# Binder design against FabZ

The target is 3-hydroxyacyl-[acyl-carrier-protein] dehydratase FabZ from Enterobacterales.

Target sequence: MPISVSEIMEILPHRYPFLLIDGVISEPAELACGKLIAIKNVTTNDTVVFGEFYPPLLLLESLAQAAGILAHYYLSPMEEGQQCYFASIKNARFYDAVKAGDQLHLDIQFRRQRRTIVSFFGIVRIGEKIVCTSEFMCARQ

Starting minibinder: MKKFDFDDPDDAELAKLMYRVISKVIEYFNFGPGSEVDLSPNMSLEDQGITKEEYKKAWRNLFGFQ

Co-folded model of the target and the binder:
Amino acid sequence: MPISVSEIMEILPHRYPFLLIDGVISEPAELACGKLIAIKNVTTNDTVVFGEFYPPLLLLESLAQAAGILAHYYLSPMEEGQQCYFASIKNARFYDAVKAGDQLHLDIQFRRQRRTIVSFFGIVRIGEKIVCTSEFMCARQ
Amino acid sequence: MKKFDFDDPDDAELAKLMYRVISKVIEYFNFGPGSEVDLSPNMSLEDQGITKEEYKKAWRNLFGFQ
């Protein structure tokens, strides 16, 4: 695992039960090109509050957290006191349900930056199957 | 977001708010296969019983970075 959950916890402020990334499997060369793949193993602890299926909104949050990690490595490091937050989620599409036992690959690609707005494209996969796609816009302030 | 301590009443209340907002957003947009949605922190879910302040607080704690 090129980036462990311990290292992720140094980058992201999220903690149980809202840290939704188990690790990053991308090599440094991919990160330098603005691409990242993270993993989330969905368990019954993730679904029990919501029923049988992993909530679609948490798929989007998982992608958003993966994008935050990519931003840390691909963009200039955030300075102390600086915050990054998602200003919008656009064209989020859902193709299939996710349940306990599924391993998610969270595929994030940097799109572009205009002033303080950074955009990413994200894909959630289970094996070869695409279950969710979305564009994300975050603000670095 | 700070580390959650479920024995801390303030952290327990924040977690309840976040789960409630998550559930209402899912219901409001009827999320599932075939769905397409746009989300932003400025949406209103007041007709679902969530104030604008509650929604923005949940958004900041889900989609915010420090």
């Amino acid at each position: 695992m090129p980036i462990s959950v311990s290292e992720i916890m140094e980058i992201l402020p999220h903690r149980y039960p809202f840290l939704l990334i188990d690790g990053v499997i991308s090599e440094p060369a991919e990160l330098a090109c603005g691409k990242l793949i993270a993993i989330k193993n969905v368990t019954t602890n993730d679904t029990v509050v919501f029923g049988e299926f992993y909530p679609p909104l948490l798929l989007l949050e998982s992608l958003a957290q993966a994008a935050g990690i990519l931003a840390h490595y691909y963009l200039s490091p955030m300075e102390e006191g600086q915050q990054c937050y998602f200003a919008s989620i656009k064209n989020a599409r859902f193709y299939d349900a996710v349940k306990a036992g599924d391993q998610l690959h969270l595929d994030i690609q940097f799109r572009r930056q205009r002033r303080t707005i950074v955009s990413f494209f994200g894909i959630v996969r289970i094996g070869e199957k695409i279950v969710c796609t979305s564009e994300f816009m975050c603000a670095r302030q | 977001m700070k580390k959650f301590d479920f024995d801390d009443p303030d952290d327990a209340e924040l977690a309840k708010l976040m789960y409630r907002v998550i559930s209402k957003v899912i219901e409001y947009f009827n999320f599932g296969p075939g769905s397409e949605v746009d989300l932003s922190p400025n949406m209103s879910l007041e007709d679902q019983g969530i104030t604008k302040e509650e929604y923005k607080k949940a958004w900041r704690n889900l989609f915010g970075f420090q």

All structures and binding effects here are model predictions, and experiments might show otherwise.

## Trial 1

Problem. Binder Met18, in helix 1, rests against target Phe18. Will M18T let the binder engage the target more strongly?

Solution. Yes, more strongly, the model predicts. Threonine keeps the contact, and binder Ala15 and Asn61 join it against target Phe18. The shorter side chain may let its neighbors close around the ring. M18T is carried forward.

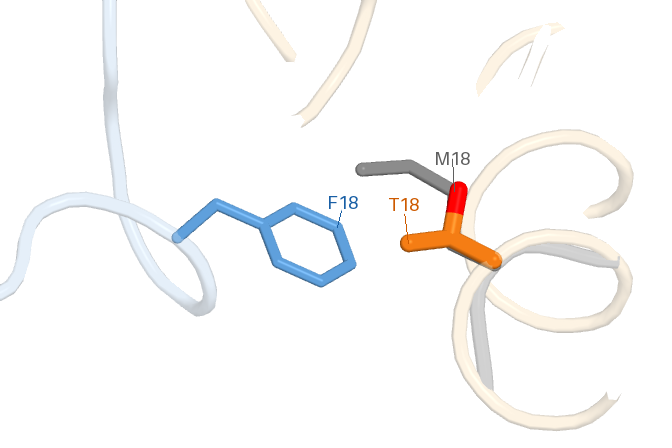
M18T beside target Phe18, with the old side chain gray, the new one orange and target residues blue. Throughout, dashed lines are the polar contacts of just the one model drawn; the text follows the consensus of the predictions, so the two can differ.

## Trial 2

Problem. Binder loop residue Phe6 lies against target Tyr16 and Pro17. Does F6I compromise recognition of the target?

Solution. No, predicted recognition improves greatly. Isoleucine only grazes those residues, but binder Phe4 gains a backbone hydrogen bond with target Pro13 and contact with target Tyr16. Removing the bulky ring probably lets the loop settle better. F6I is kept.

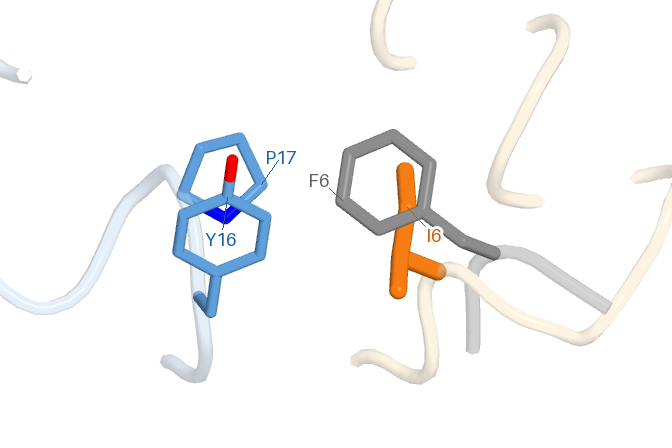
F6I beside target Tyr16 and Pro17.

## Trial 3

Problem. Binder Pro41, in a loop, brushes target Phe86 and Ala87. Can the P41A variant out-bind the best design so far?

Solution. No, it is predicted to tie. Alanine, which has the backbone NH that proline lacks, forms a backbone hydrogen bond with target Ala87, and binder Ser40 meets target Ser88. These additions bring no evident benefit, so proline stays.

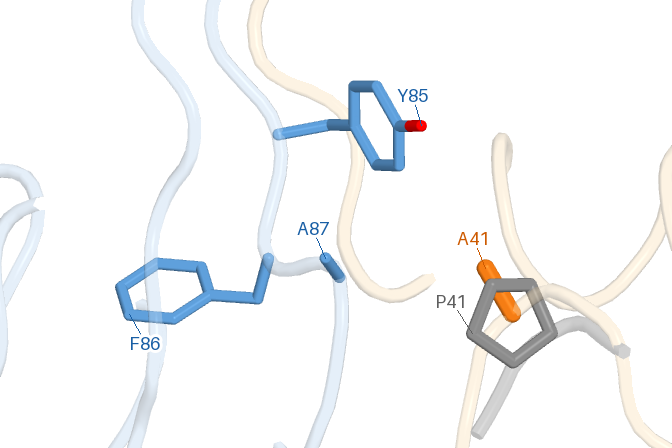
P41A with target Tyr85, Phe86 and Ala87.

## Trial 4

Problem. Binder Tyr19, in helix 1, touches target Pro17, Phe18 and Phe50. Would Y19W make the binder better?

Solution. Probably not; it looks unchanged in the model. Tryptophan holds target Pro17 and Phe18 while trading Phe50 for Val49 and Leu58. Either aromatic seems to suit this nonpolar patch, and tyrosine is retained.

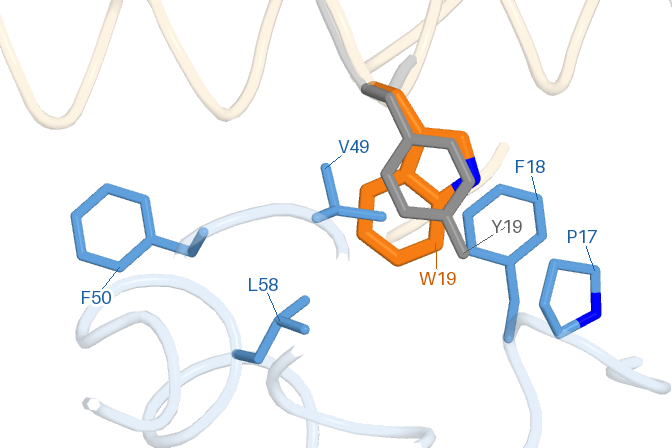
Y19W among target Pro17, Phe18, Val49, Phe50 and Leu58.

## Trial 5

Problem. In helix 2, binder Leu62 contacts target Phe18 and Glu61, and its backbone hydrogen-bonds to target His14. Will L62D let the binder engage more strongly?

Solution. No, far less strongly, by prediction. The model cannot place the variant reliably, so its contacts are unknown. Aspartate plausibly sacrifices nonpolar packing while bringing negative charge near target Glu61. Leucine stays.

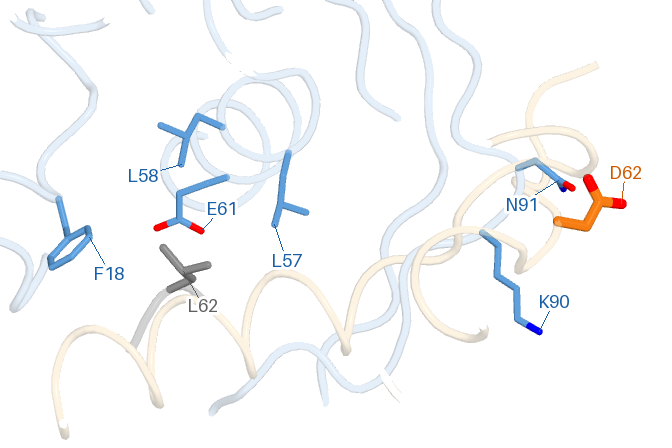
L62D overlaid on the earlier pose, near target Phe18, Leu57, Leu58 and Glu61.

## Trial 6

Problem. Binder loop residue Phe4 lies along target Arg15 through Phe18 and shares a backbone hydrogen bond with target Pro13. Does F4Y compromise recognition?

Solution. Yes, predicted recognition is compromised. Tyrosine keeps all those contacts, so they do not explain the decline. Its hydroxyl may be costly to shield from water. The edit is dropped.

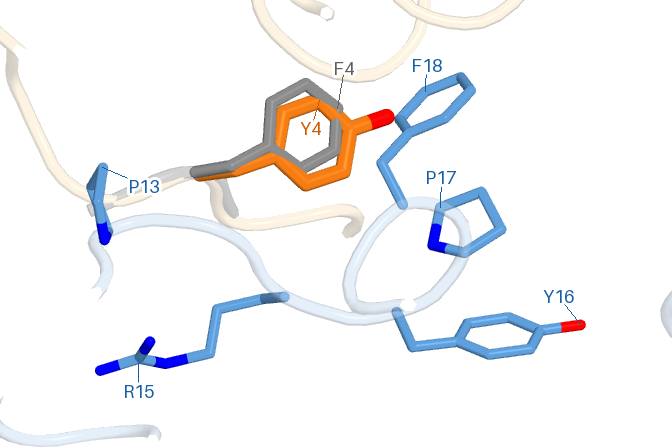
F4Y with target Pro13 and Arg15 through Phe18.

## Trial 7

Problem. In the binder's loops, Ile6 grazes target Tyr16 and Pro17, and Ser40 grazes target Ala87. Can I6E+S40A out-bind the best design so far?

Solution. No, it is predicted to fall far short. Glutamate leans on target Tyr16, while binder Phe4 loses its bond with target Pro13 and its contact with target Arg15. Alanine sits much as serine did. Charge may unsettle the N-terminal loop, though neither edit is tested alone. Both are discarded.

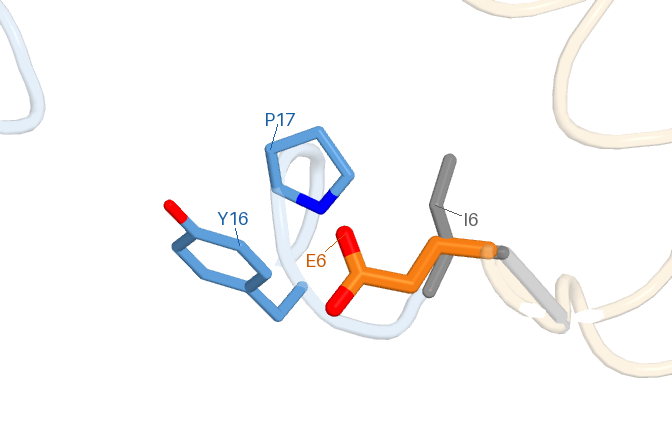
I6E beside target Tyr16 and Pro17.

## Trial 8

Problem. Binder Phe4 lines the target's Pro13 to Phe18 loop, and binder Val25, in helix 1, touches target Leu57. Would F4D+V25L make the binder better?

Solution. Probably not; it looks far worse in the model. Leucine still reaches target Leu57, but aspartate finds no lasting partner, and binder Ala15 and Asn61 leave target Phe18. Losing the ring is the likelier cause, although the pairing prevents certainty. Neither edit is kept.

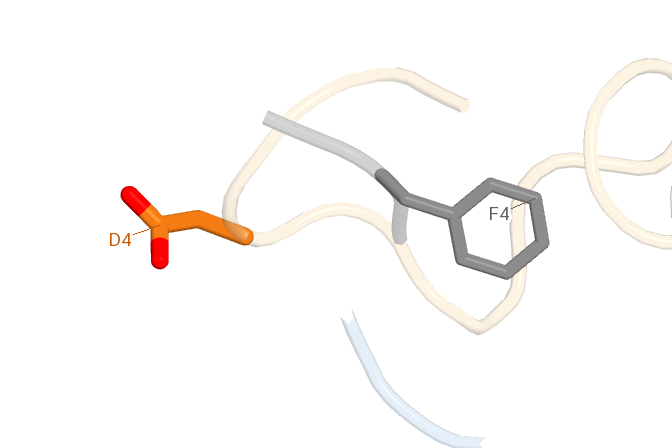
F4D, with the old binder overlaid on the new pose.

## Trial 9

Problem. Binder strand residue Leu39 meets target Ile89 through packing and a backbone hydrogen bond. Will L39Y let the binder engage more strongly?

Solution. No, predicted engagement is far weaker. Tyrosine keeps both interactions and reaches target Leu57, but binder Trp59 loses target Ile89, and binder Phe63 loses its backbone bond with target Phe86. The larger ring may crowd helix 2. Leucine remains.

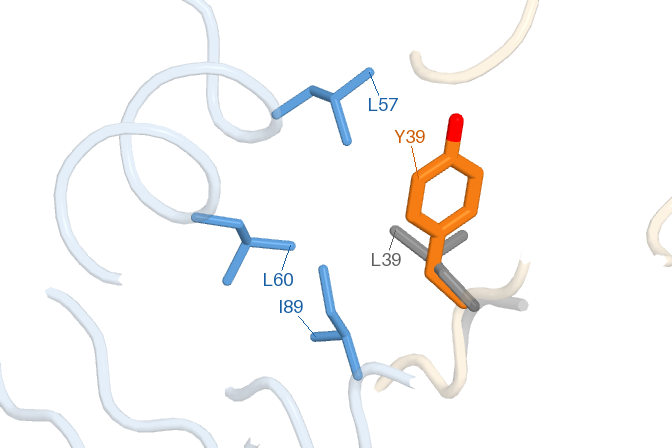
L39Y among target Leu57, Leu60 and Ile89.

## Trial 10

Problem. Binder loop residue Phe65 contacts target Leu12, Gly68, Cys84 and Phe86, with a backbone hydrogen bond to that cysteine. Does F65E compromise recognition?

Solution. Yes, recognition is expected to suffer. Glutamate only skims the surface, and binder Gln66 takes over the bond with target Cys84. A carboxylate probably cannot replace the ring in this nonpolar site. Phenylalanine stays.

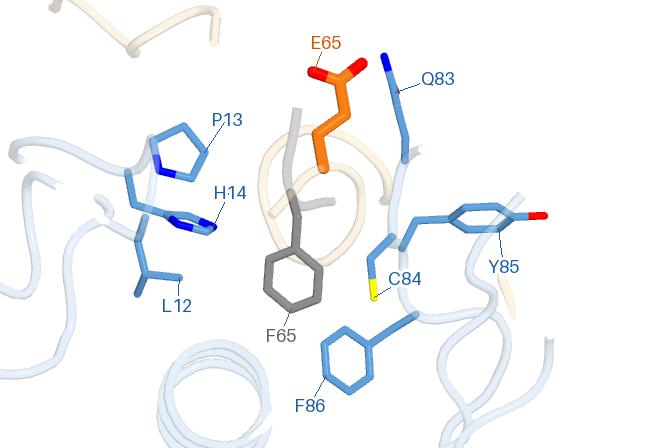
F65E near target Leu12, Cys84 and Phe86.

## Trial 11

Problem. Binder Phe63, in helix 2, touches target Leu57, Glu61, Ala64, Phe86 and Ile89, and bonds backbone to backbone with target Phe86. Can F63N out-bind the best design so far?

Solution. No, it falls short in the prediction. Asparagine touches target Tyr85 and Phe86 and hydrogen-bonds to the latter's backbone, but the ring's other contacts vanish. A small polar group likely underfills the pocket. The edit is dropped.

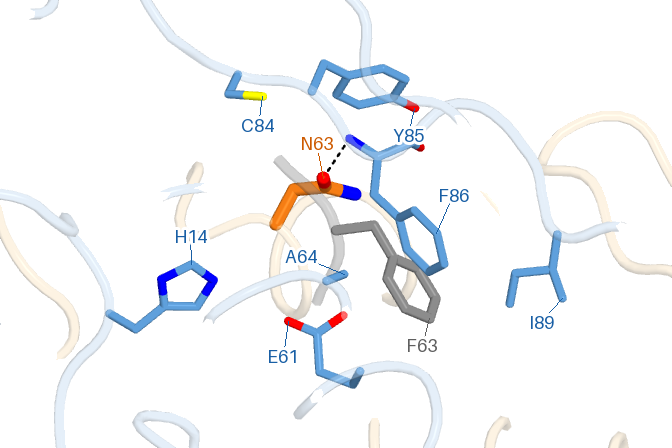
F63N near target Glu61, Ala64, Tyr85, Phe86 and Ile89.

## Trial 12

Problem. Binder Asn61, in helix 2, sits against target Phe18. Would N61L make the binder better?

Solution. Probably not; computed binding looks unchanged. Leucine keeps the contact, and its backbone hydrogen-bonds to target His14. The position seems to accept polar or nonpolar side chains of this size. Asparagine stays.

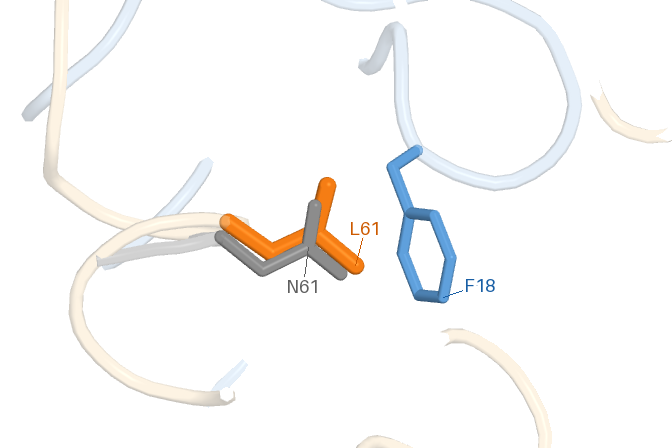
N61L beside target Phe18.

## Trial 13

Problem. In the binder's N-terminal loop, Met1 touches target Ile11, Leu12 and Pro13, while binder Lys3 lies against the like-charged target Arg15. Will M1R+K3F let the binder engage more strongly?

Solution. No, about as strongly, the model suggests. Phenylalanine meets target Pro13 and Arg15, while the new arginine has no stable partner. Relief of repulsion may offset lost packing, or neither may matter much. Neither edit is kept.

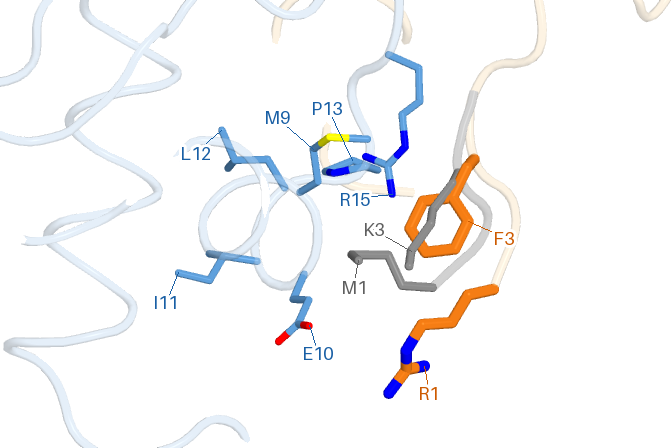
M1R+K3F with target Met9 through Pro13 and Arg15.

## Trial 14

Problem. Binder Lys3 still neighbors target Arg15, and binder loop residue Phe31 touches target Pro56 and Phe94. Does K3P+F31I compromise recognition?

Solution. No, predicted recognition improves. Both new residues keep those partners. Binder Ile26 gains target Pro56 and Leu57, and binder Pro33 gains target Ala97, although binder Phe4 loses target Arg15 and Tyr16. Proline removes a repulsive charge and isoleucine may allow closer packing, but their contributions cannot be separated. Both are carried forward.

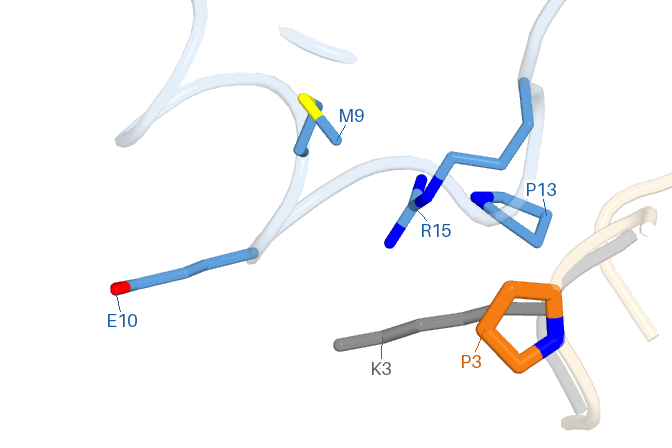
K3P with target Met9, Glu10, Pro13 and Arg15.

## Trial 15

Problem. Binder strand residue Glu36 forms a salt bridge with target Arg93. Can E36Q out-bind the best design so far?

Solution. No, the prediction is a tie. Glutamine hydrogen-bonds to target Asn91 and Arg93, which apparently makes up for the salt bridge. Glutamate stays.

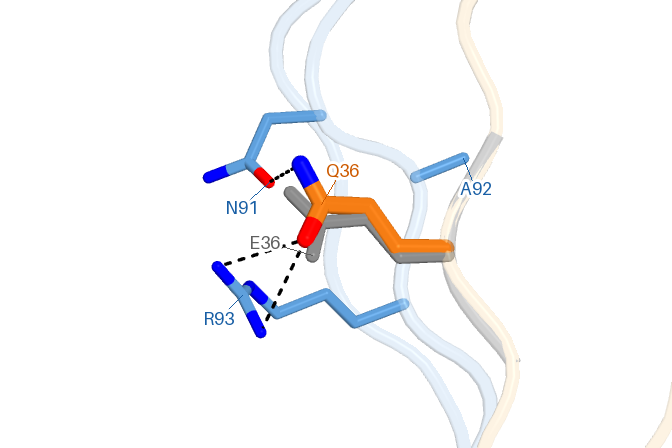
E36Q beside target Asn91, Ala92 and Arg93.

## Trial 16

Problem. Binder Tyr28, in helix 1, and binder Thr51, in a loop, make no persistent contact with the target. Would Y28K+T51S make the binder better?

Solution. Probably not; it looks unchanged in the model. Neither replacement engages the target, which likely explains the tie. Neither is adopted.

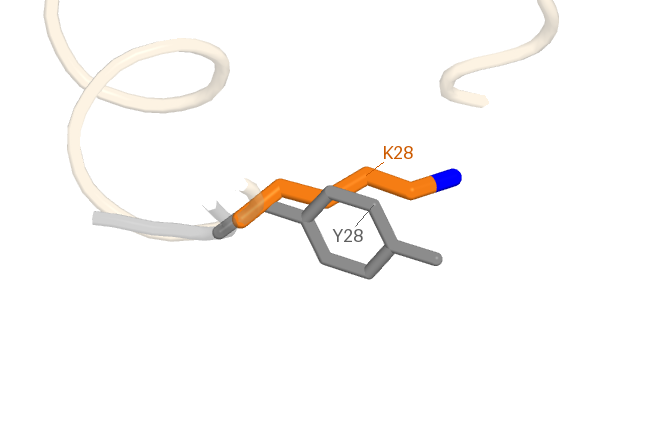
Y28K, with no target residue near enough to draw.

## Trial 17

Problem. Binder loop residue Ile31 rests on target Pro56 and Phe94. Will I31A let the binder engage more strongly?

Solution. No, less strongly, by prediction. Alanine reaches only target Pro56, and binder Ile26 loses target Leu57. A methyl group seems too small to span this patch, so isoleucine stays.

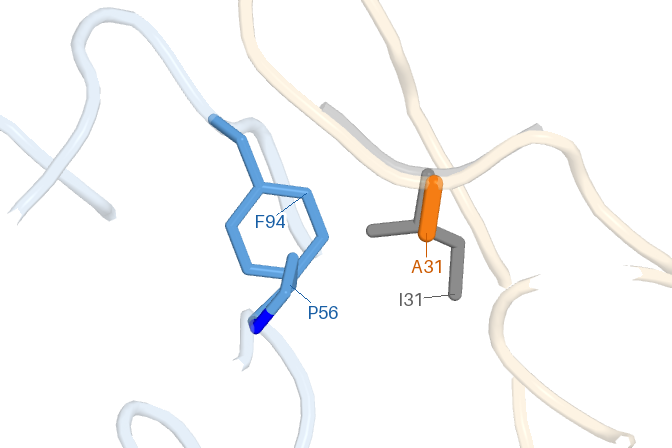
I31A beside target Pro56 and Phe94.

## What FabZ wants from a binder

The best design overall carries K3P+F6I+M18T+F31I and is predicted to bind far better than the start.

Final sequence: MKPFDIDDPDDAELAKLTYRVISKVIEYFNIGPGSEVDLSPNMSLEDQGITKEEYKKAWRNLFGFQ

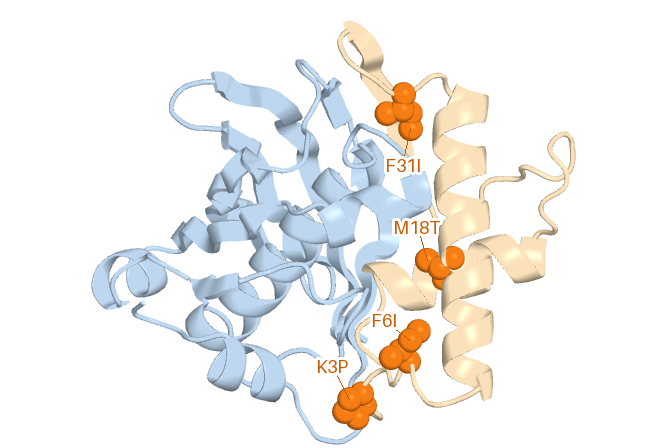
The final complex, with the target pale blue, the binder pale orange and side chains that differ from the start as orange spheres.

Around the target's Pro13 to Phe18 loop, the predictions favor phenylalanine at binder position 4, isoleucine at 6, threonine at 18, an aromatic at 19 and leucine at 62. Near target Phe86, they favor the rings of binder Phe63 and Phe65. The binder's strand pairs with the target backbone from Ile89 to Phe94, with leucine preferred at binder position 39. Binder position 31 does better with isoleucine than alanine, while proline at 3 is supported only together with F31I.

The predictions disfavor acidic or small polar replacements at the nonpolar anchors, and tyrosine at binder positions 4 and 39. They tolerate the edits tried at binder positions 36, 41 and 61, where a new hydrogen bond brings no clear gain. Above all, they favor side chains sized to fill FabZ's nonpolar patches without displacing their neighbors.